A binder for this cellulose binding domain-containing protein from Actinomycetes must grip a surface built largely from strands, where exposed aromatic rings lie among small polar side chains. The chemical problem is to cover the rings while satisfying the hydrogen-bonding groups around them.

The target sequence: MTGACSATIETTNSWPGGFQSNVTVRAGGSAVNGWTVKWTWPSGQTISSLWNGTQSVSGSSVTVRNADYNGSIAAGGSTMFGFTANGIAATPTATCTTP

The starting binder, a nanobody: QVQLVESGGGLVQAGGSLRLSCAASGYTSSINYVGWYRQAPGKERELVAGIVILNDYTYYADSVKGRFTISRDNAKNTVYLQMNSLKPEDTAVYYCAANLKSKGSKAYWGQGTQVTVSS

A model of the two together, with the target as the first chain:
Amino acid sequence: MTGACSATIETTNSWPGGFQSNVTVRAGGSAVNGWTVKWTWPSGQTISSLWNGTQSVSGSSVTVRNADYNGSIAAGGSTMFGFTANGIAATPTATCTTP
Amino acid sequence: QVQLVESGGGLVQAGGSLRLSCAASGYTSSINYVGWYRQAPGKERELVAGIVILNDYTYYADSVKGRFTISRDNAKNTVYLQMNSLKPEDTAVYYCAANLKSKGSKAYWGQGTQVTVSS
Repeated sequence: MTGACSATIETTNSWPGGFQSNVTVRAGGSAVNGWTVKWTWPSGQTISSLWNGTQSVSGSSVTVRNADYNGSIAAGGSTMFGFTANGIAATPTATCTTP
Repeated sequence: QVQLVESGGGLVQAGGSLRLSCAASGYTSSINYVGWYRQAPGKERELVAGIVILNDYTYYADSVKGRFTISRDNAKNTVYLQMNSLKPEDTAVYYCAANLKSKGSKAYWGQGTQVTVSS
């Protein structure tokens, strides 16, 4: 556990060659003011569109930072971002950190 | 460009219901996500519910699950938030926000509609 937040990736739709995911970002016992979520794709997936966040990609590593409107999360609360991607659906373990 | 107009707010007693509407106009075919957010005085804006246009996937904050339902009428370019079993802590200005396919980190916002729940 490295931060005051966690992120859970789930597949919300899939089709041949692509899928849609939701990522729930949760605050723990303290409020969050800014969040960064990171994961690594296992099999060459690539994001095709993303909402409610700002992505940065290096190889298979993905970083998503909060949008300017969803970085504040009350203690015990949550927010989300989502995306569509190319490849076979996967739910890698994501890390969540705060500034 | 996209314009959003919220309606349906008002004063309601605890336990009551309201239905909020978010009517979209302009380049609405490019909207990929609509969310409802709320902000009470002195508090940060929080996400309440959202809907992904591609497949109508819905998201709810834990505080409203089982009480609020987000839905849409694509023919009217309108997203709804049905709010049941309202509590005083639901009192806030409610805003809808839309993300466009090419603008994932930015949202277009409505003006907000006040919801006041009295005990």

Residues are numbered sequentially along each chain, not by an antibody scheme. Every structure, and every verdict on binding, is computed rather than measured.

## Mutant 1: Ala107Tyr

Introducing Ala107Tyr into the binder sharply decreases its predicted affinity. In CDR3, the alanine packs against target Tyr69; the tyrosine instead hydrogen-bonds to target Asp68, and the binder sits differently. The ring may be too large for the original arrangement. The starting design remains the running best.

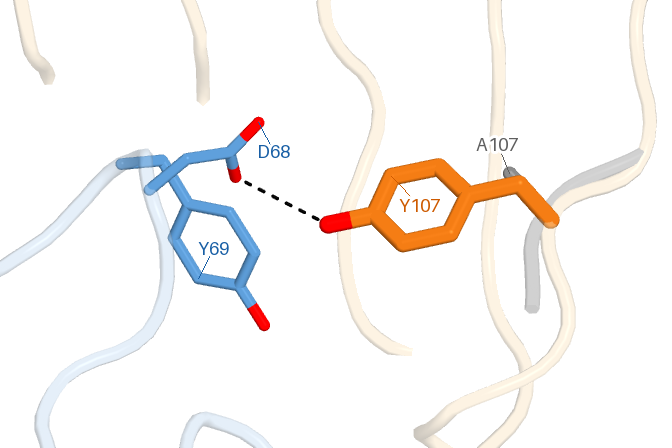
Ala107Tyr near target Asp68 and Tyr69, with the old binder laid onto the new pose (old side chain gray, new orange, target residues blue). In every panel, a dashed line is a polar contact in that particular model; a bond that most other predictions lack is treated as absent in the text.

## Mutant 2: Tyr59Leu + Ser105Tyr

The Tyr59Leu + Ser105Tyr variant is predicted to bind far more weakly than the running best. Binder Tyr59, in CDR2, hydrogen-bonds to target Ser78 and rests on Thr79 and Met80, while Ser105 in CDR3 touches target Thr54. Leucine cannot make that hydrogen bond, but no reliable pose emerges, and either mutation could be responsible.

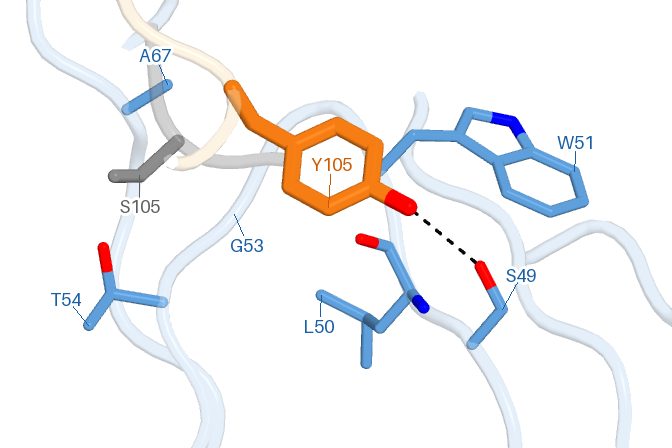
Ser105Tyr with target Trp51, Gly53 and Thr54.

## Mutant 3: Leu54Phe

With Leu54Phe, modelled association with the target seems to deteriorate. This CDR2 leucine only grazes target Gln20 and Thr84, whereas phenylalanine packs on Trp15. Pairing two rings sounds attractive, so the contacts don't explain the loss.

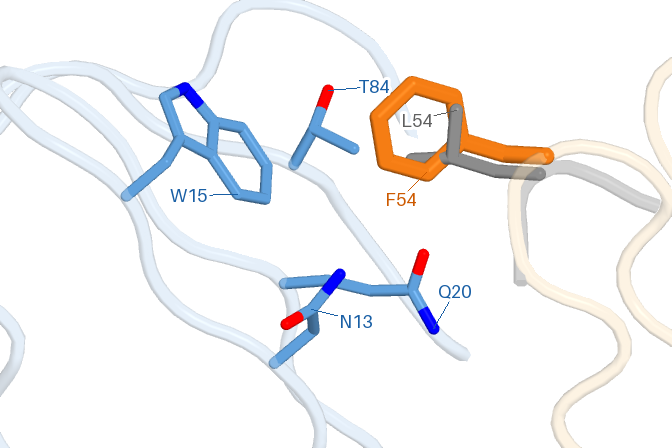
Leu54Phe with target Asn13, Trp15, Gln20 and Thr84.

## Mutant 4: Lys103Tyr + Ala107Pro

Here's my read on Lys103Tyr + Ala107Pro: probably a large loss in predicted affinity. Binder Lys103, in CDR3, has no lasting target contact, while Ala107 lies against target Tyr69. The mutant finds no convincing placement. Proline might distort the loop, though the pair cannot be separated.

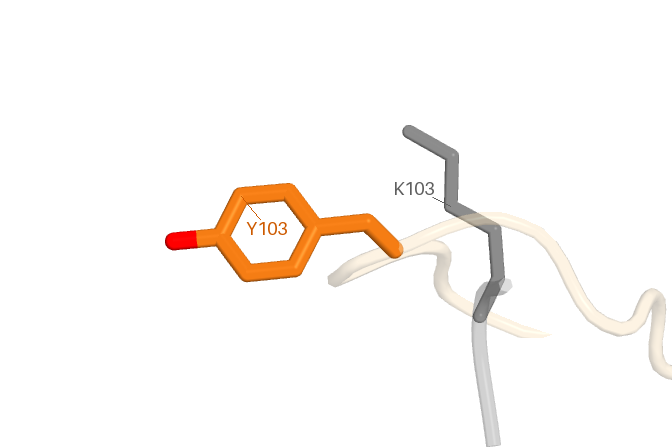
Lys103Tyr laid onto the earlier pose, with no target residue close enough to draw.

## Mutant 5: Gly104Phe

Relative to the running best, Gly104Phe is computed to bind far worse. The CDR3 glycine makes a backbone-to-backbone hydrogen bond with target Asn52; with phenylalanine, the complex is too uncertain to interpret. I suspect this close approach needs glycine's small size or conformational freedom.

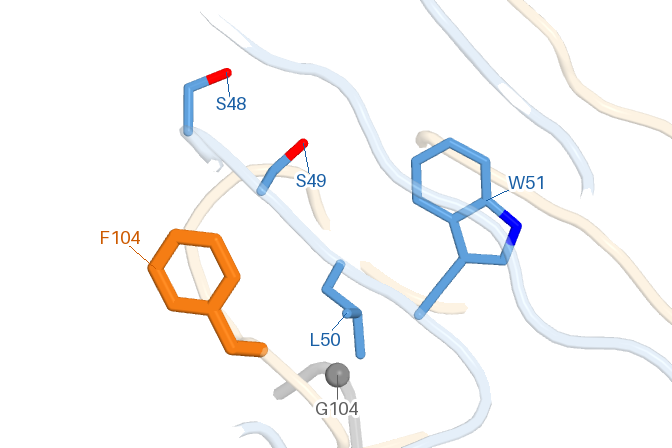
Gly104Phe with target Ser48, Ser49, Leu50 and Trp51.

## Mutant 6: Lys103Glu

Once Lys103Glu is introduced, the nanobody becomes a tighter binder in the prediction. Neither side chain holds a steady target contact, so direct interactions don't explain it. The charge reversal may influence loop shape or longer-range electrostatics. This becomes the running best, and Glu103 is carried forward.

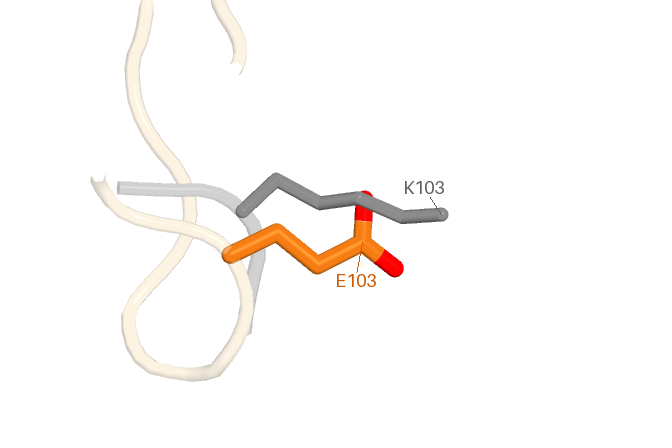
Lys103Glu, with no target residue near enough to show.

## Mutant 7: Tyr57Lys

Introducing Tyr57Lys greatly decreases the binder's expected affinity. The CDR2 tyrosine lies across target Thr12 and Asn22; lysine keeps only Thr12. A broad ring presumably covers this stretch of strands better than a flexible, charged chain.

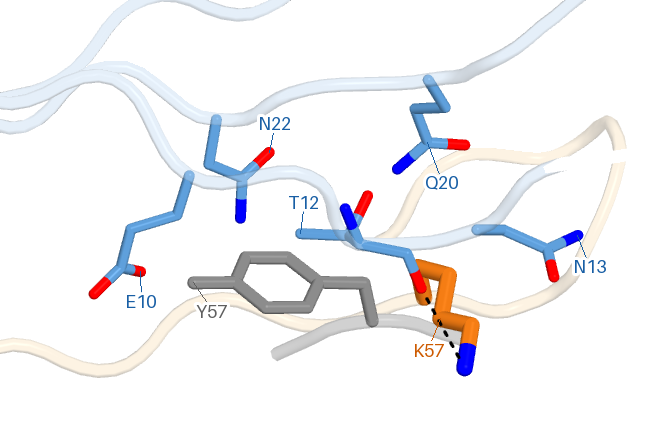
Tyr57Lys with target Glu10, Thr12 and Asn22.

## Mutant 8: Tyr33Phe + Tyr57His

The Tyr33Phe + Tyr57His variant is a weaker predicted binder than the running best. In CDR1, phenylalanine preserves the tyrosine's packing on target Trp51, Asn52 and Met80. His57 keeps target Thr12 but loses Asn22, and binder Asn55 loses its hydrogen bond to the Thr12 backbone. That points toward position 57, without clearing Phe33.

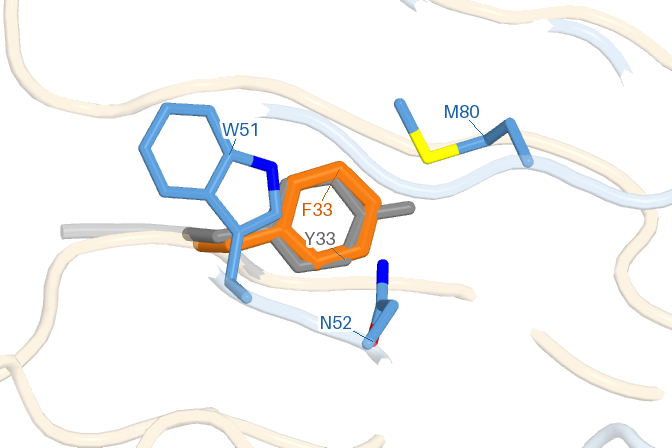
Tyr33Phe with target Trp51, Asn52 and Met80.

## Mutant 9: Tyr57Met + Ser105Tyr

With Tyr57Met + Ser105Tyr, computed association seems to deteriorate severely, leaving no dependable pose. Methionine removes the ring covering target Thr12 and Asn22, while tyrosine adds bulk where serine meets target Thr54. Either could be costly.

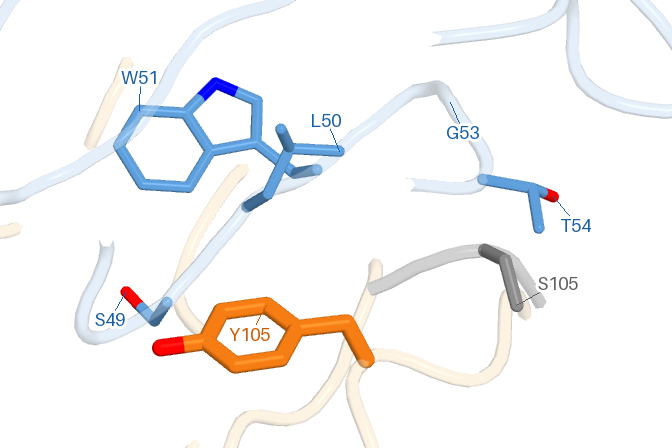
Ser105Tyr laid onto the earlier pose, near target Trp51, Gly53 and Thr54.

## Mutant 10: Tyr59Ala + Gly104Asn

Here's my read on Tyr59Ala + Gly104Asn: probably a steep loss in modelled affinity. Binder Tyr59 hydrogen-bonds to target Ser78, including its backbone, and packs on Thr79 and Met80; alanine lacks that reach. Asparagine may also crowd the backbone contact between binder Gly104 and target Asn52. The mutant's placement is unresolved.

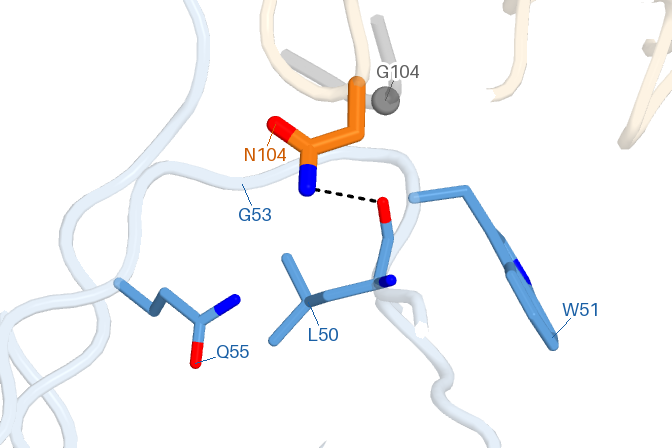
Gly104Asn with target Leu50, Trp51, Gly53 and Gln55.

## Mutant 11: Tyr59Trp + Ala107Lys

Relative to the running best, Tyr59Trp + Ala107Lys probably binds much worse, by prediction. Tryptophan stays aromatic but lacks tyrosine's hydroxyl near target Ser78, and lysine puts a long, charged chain where alanine meets target Tyr69. Without a trustworthy pose, I can't apportion the loss.

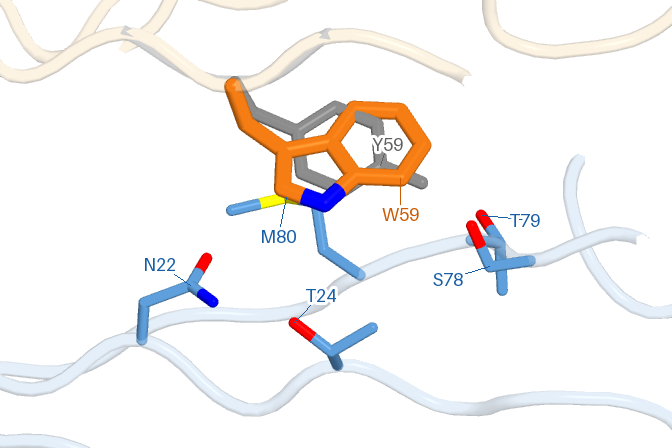
Tyr59Trp laid onto the earlier pose, near target Ser78, Thr79 and Met80.

## Mutant 12: Asn55Asp

Once Asn55Asp is introduced, predicted binding becomes far weaker, with no settled pose. The CDR2 asparagine hydrogen-bonds to target Gln20 and the Thr12 backbone, and touches Asn13. Aspartate has nearly the same shape, so the likely problem is losing the amide donor and placing a negative charge near a backbone carbonyl.

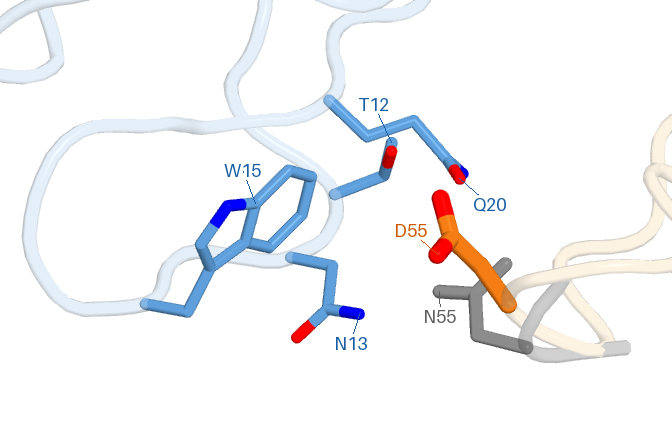
Asn55Asp laid onto the earlier pose, near target Thr12, Asn13 and Gln20.

## Mutant 13: Tyr33Ile + Tyr59Thr

Introducing Tyr33Ile + Tyr59Thr markedly decreases computed affinity, and no credible complex results. The two tyrosines together cover target Trp51, Asn52 and Ser78 through Met80. Shorter, branched side chains probably cannot span that surface, though their separate effects are unknown.

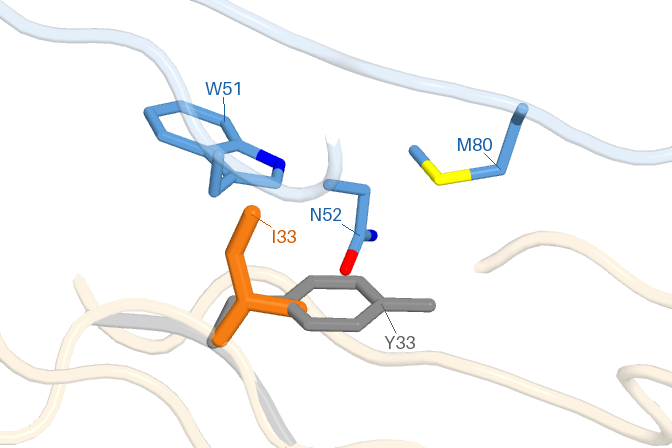
Tyr33Ile laid onto the earlier pose, near target Trp51, Asn52 and Met80.

## Mutant 14: Tyr33Gly + Tyr57Leu

The Tyr33Gly + Tyr57Leu variant is expected to be a much weaker binder than the running best. It gives up one ring against target Trp51, Asn52 and Met80, and another against Thr12 and Asn22. The pose becomes uncertain, plausibly because two separate patches lose support together.

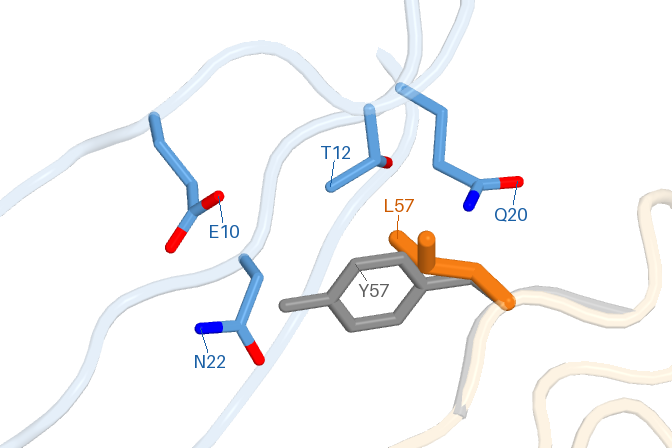
Tyr57Leu laid onto the earlier pose, near target Thr12, Gln20 and Asn22.

## Mutant 15: Gly104Trp + Ser105Thr

With Gly104Trp + Ser105Thr, predicted association seems to deteriorate drastically. The original pair meets the target's Asn52 backbone and Thr54; the mutant cannot be placed with confidence. Given Gly104Phe, I suspect the tryptophan, but threonine is not tested alone.

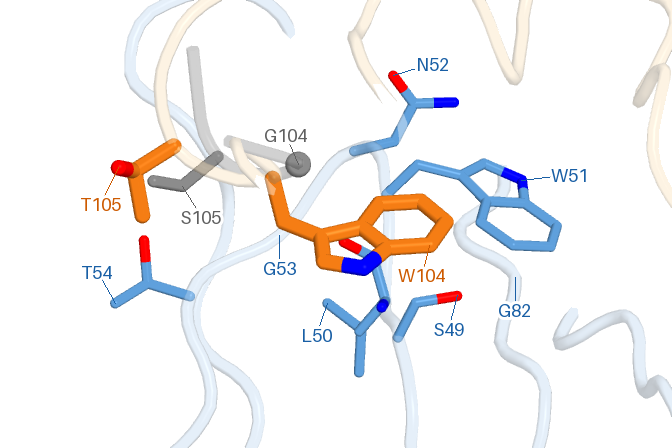
Gly104Trp + Ser105Thr laid onto the earlier pose, near target Trp51, Asn52 and Thr54.

## Mutant 16: Asn32Val + Lys101Arg

Here's my read on Asn32Val + Lys101Arg: probably a gain in predicted affinity. In CDR1, valine packs on target Trp51 as asparagine does, perhaps offering the indole a better nonpolar partner. In CDR3, lysine brushes target Ser49, and arginine brushes both Ser48 and Ser49.

Elsewhere, binder Tyr33 and Tyr37 gain hydrogen bonds to target Asn52, and binder Arg45 gains packing on Tyr69. Tyr33 gives up packing on Asn52 and Met80, and binder Glu44 leaves target Ser72. Neither mutation can take sole credit, and both are kept.

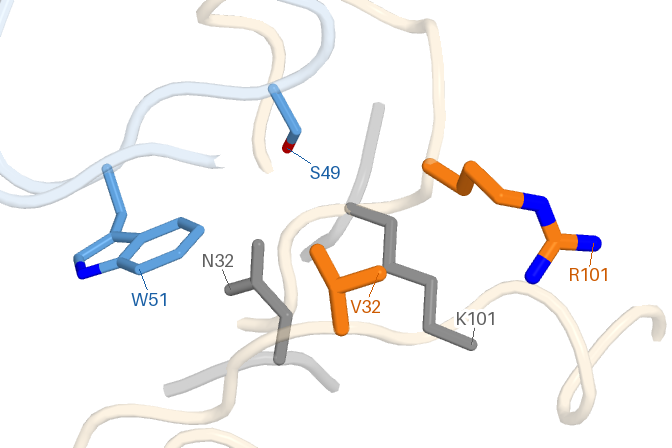
Asn32Val + Lys101Arg with target Ser49 and Trp51.

## What the target wants

The best design carries Asn32Val + Lys101Arg + Lys103Glu and is predicted to bind far better than the start, with a confidently modelled interface.

Its sequence: QVQLVESGGGLVQAGGSLRLSCAASGYTSSIVYVGWYRQAPGKERELVAGIVILNDYTYYADSVKGRFTISRDNAKNTVYLQMNSLKPEDTAVYYCAANLRSEGSKAYWGQGTQVTVSS

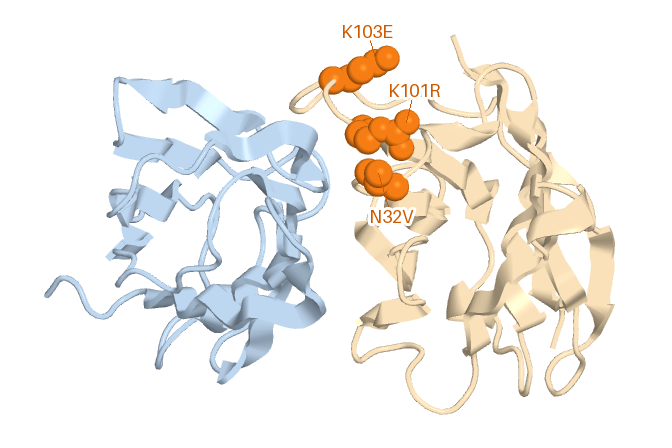
The whole final complex, target pale blue and binder pale orange, with side chains that differ from the start as orange spheres.

The predictions favor enclosing the target's rings. Binder Val32, Tyr33, Val52 and Asn99 pack on Trp51, while framework Tyr37, Arg45, Leu47 and Trp109 meet Tyr69. Binder Tyr33 and Tyr37 also hydrogen-bond to target Asn52.

In CDR2, they favor leucine over phenylalanine at 54 against target Trp15, a neutral amide at 55 for the Thr12 backbone, and tyrosine at 57 across Thr12 and Asn22. Tyr59, on target Met80, looks worth keeping, although it and Tyr33 are only ever changed alongside other mutations.

In CDR3, the final model relies on backbone hydrogen bonds from binder residues 100 and 102 through 104 to target Ser48 through Leu50. The predictions favor glycine at 104, glutamate over lysine at 103, and probably small residues at 105 and 107. They disfavor added bulk at 104 or 107, a negative charge at 55, and stripping away the interface tyrosines.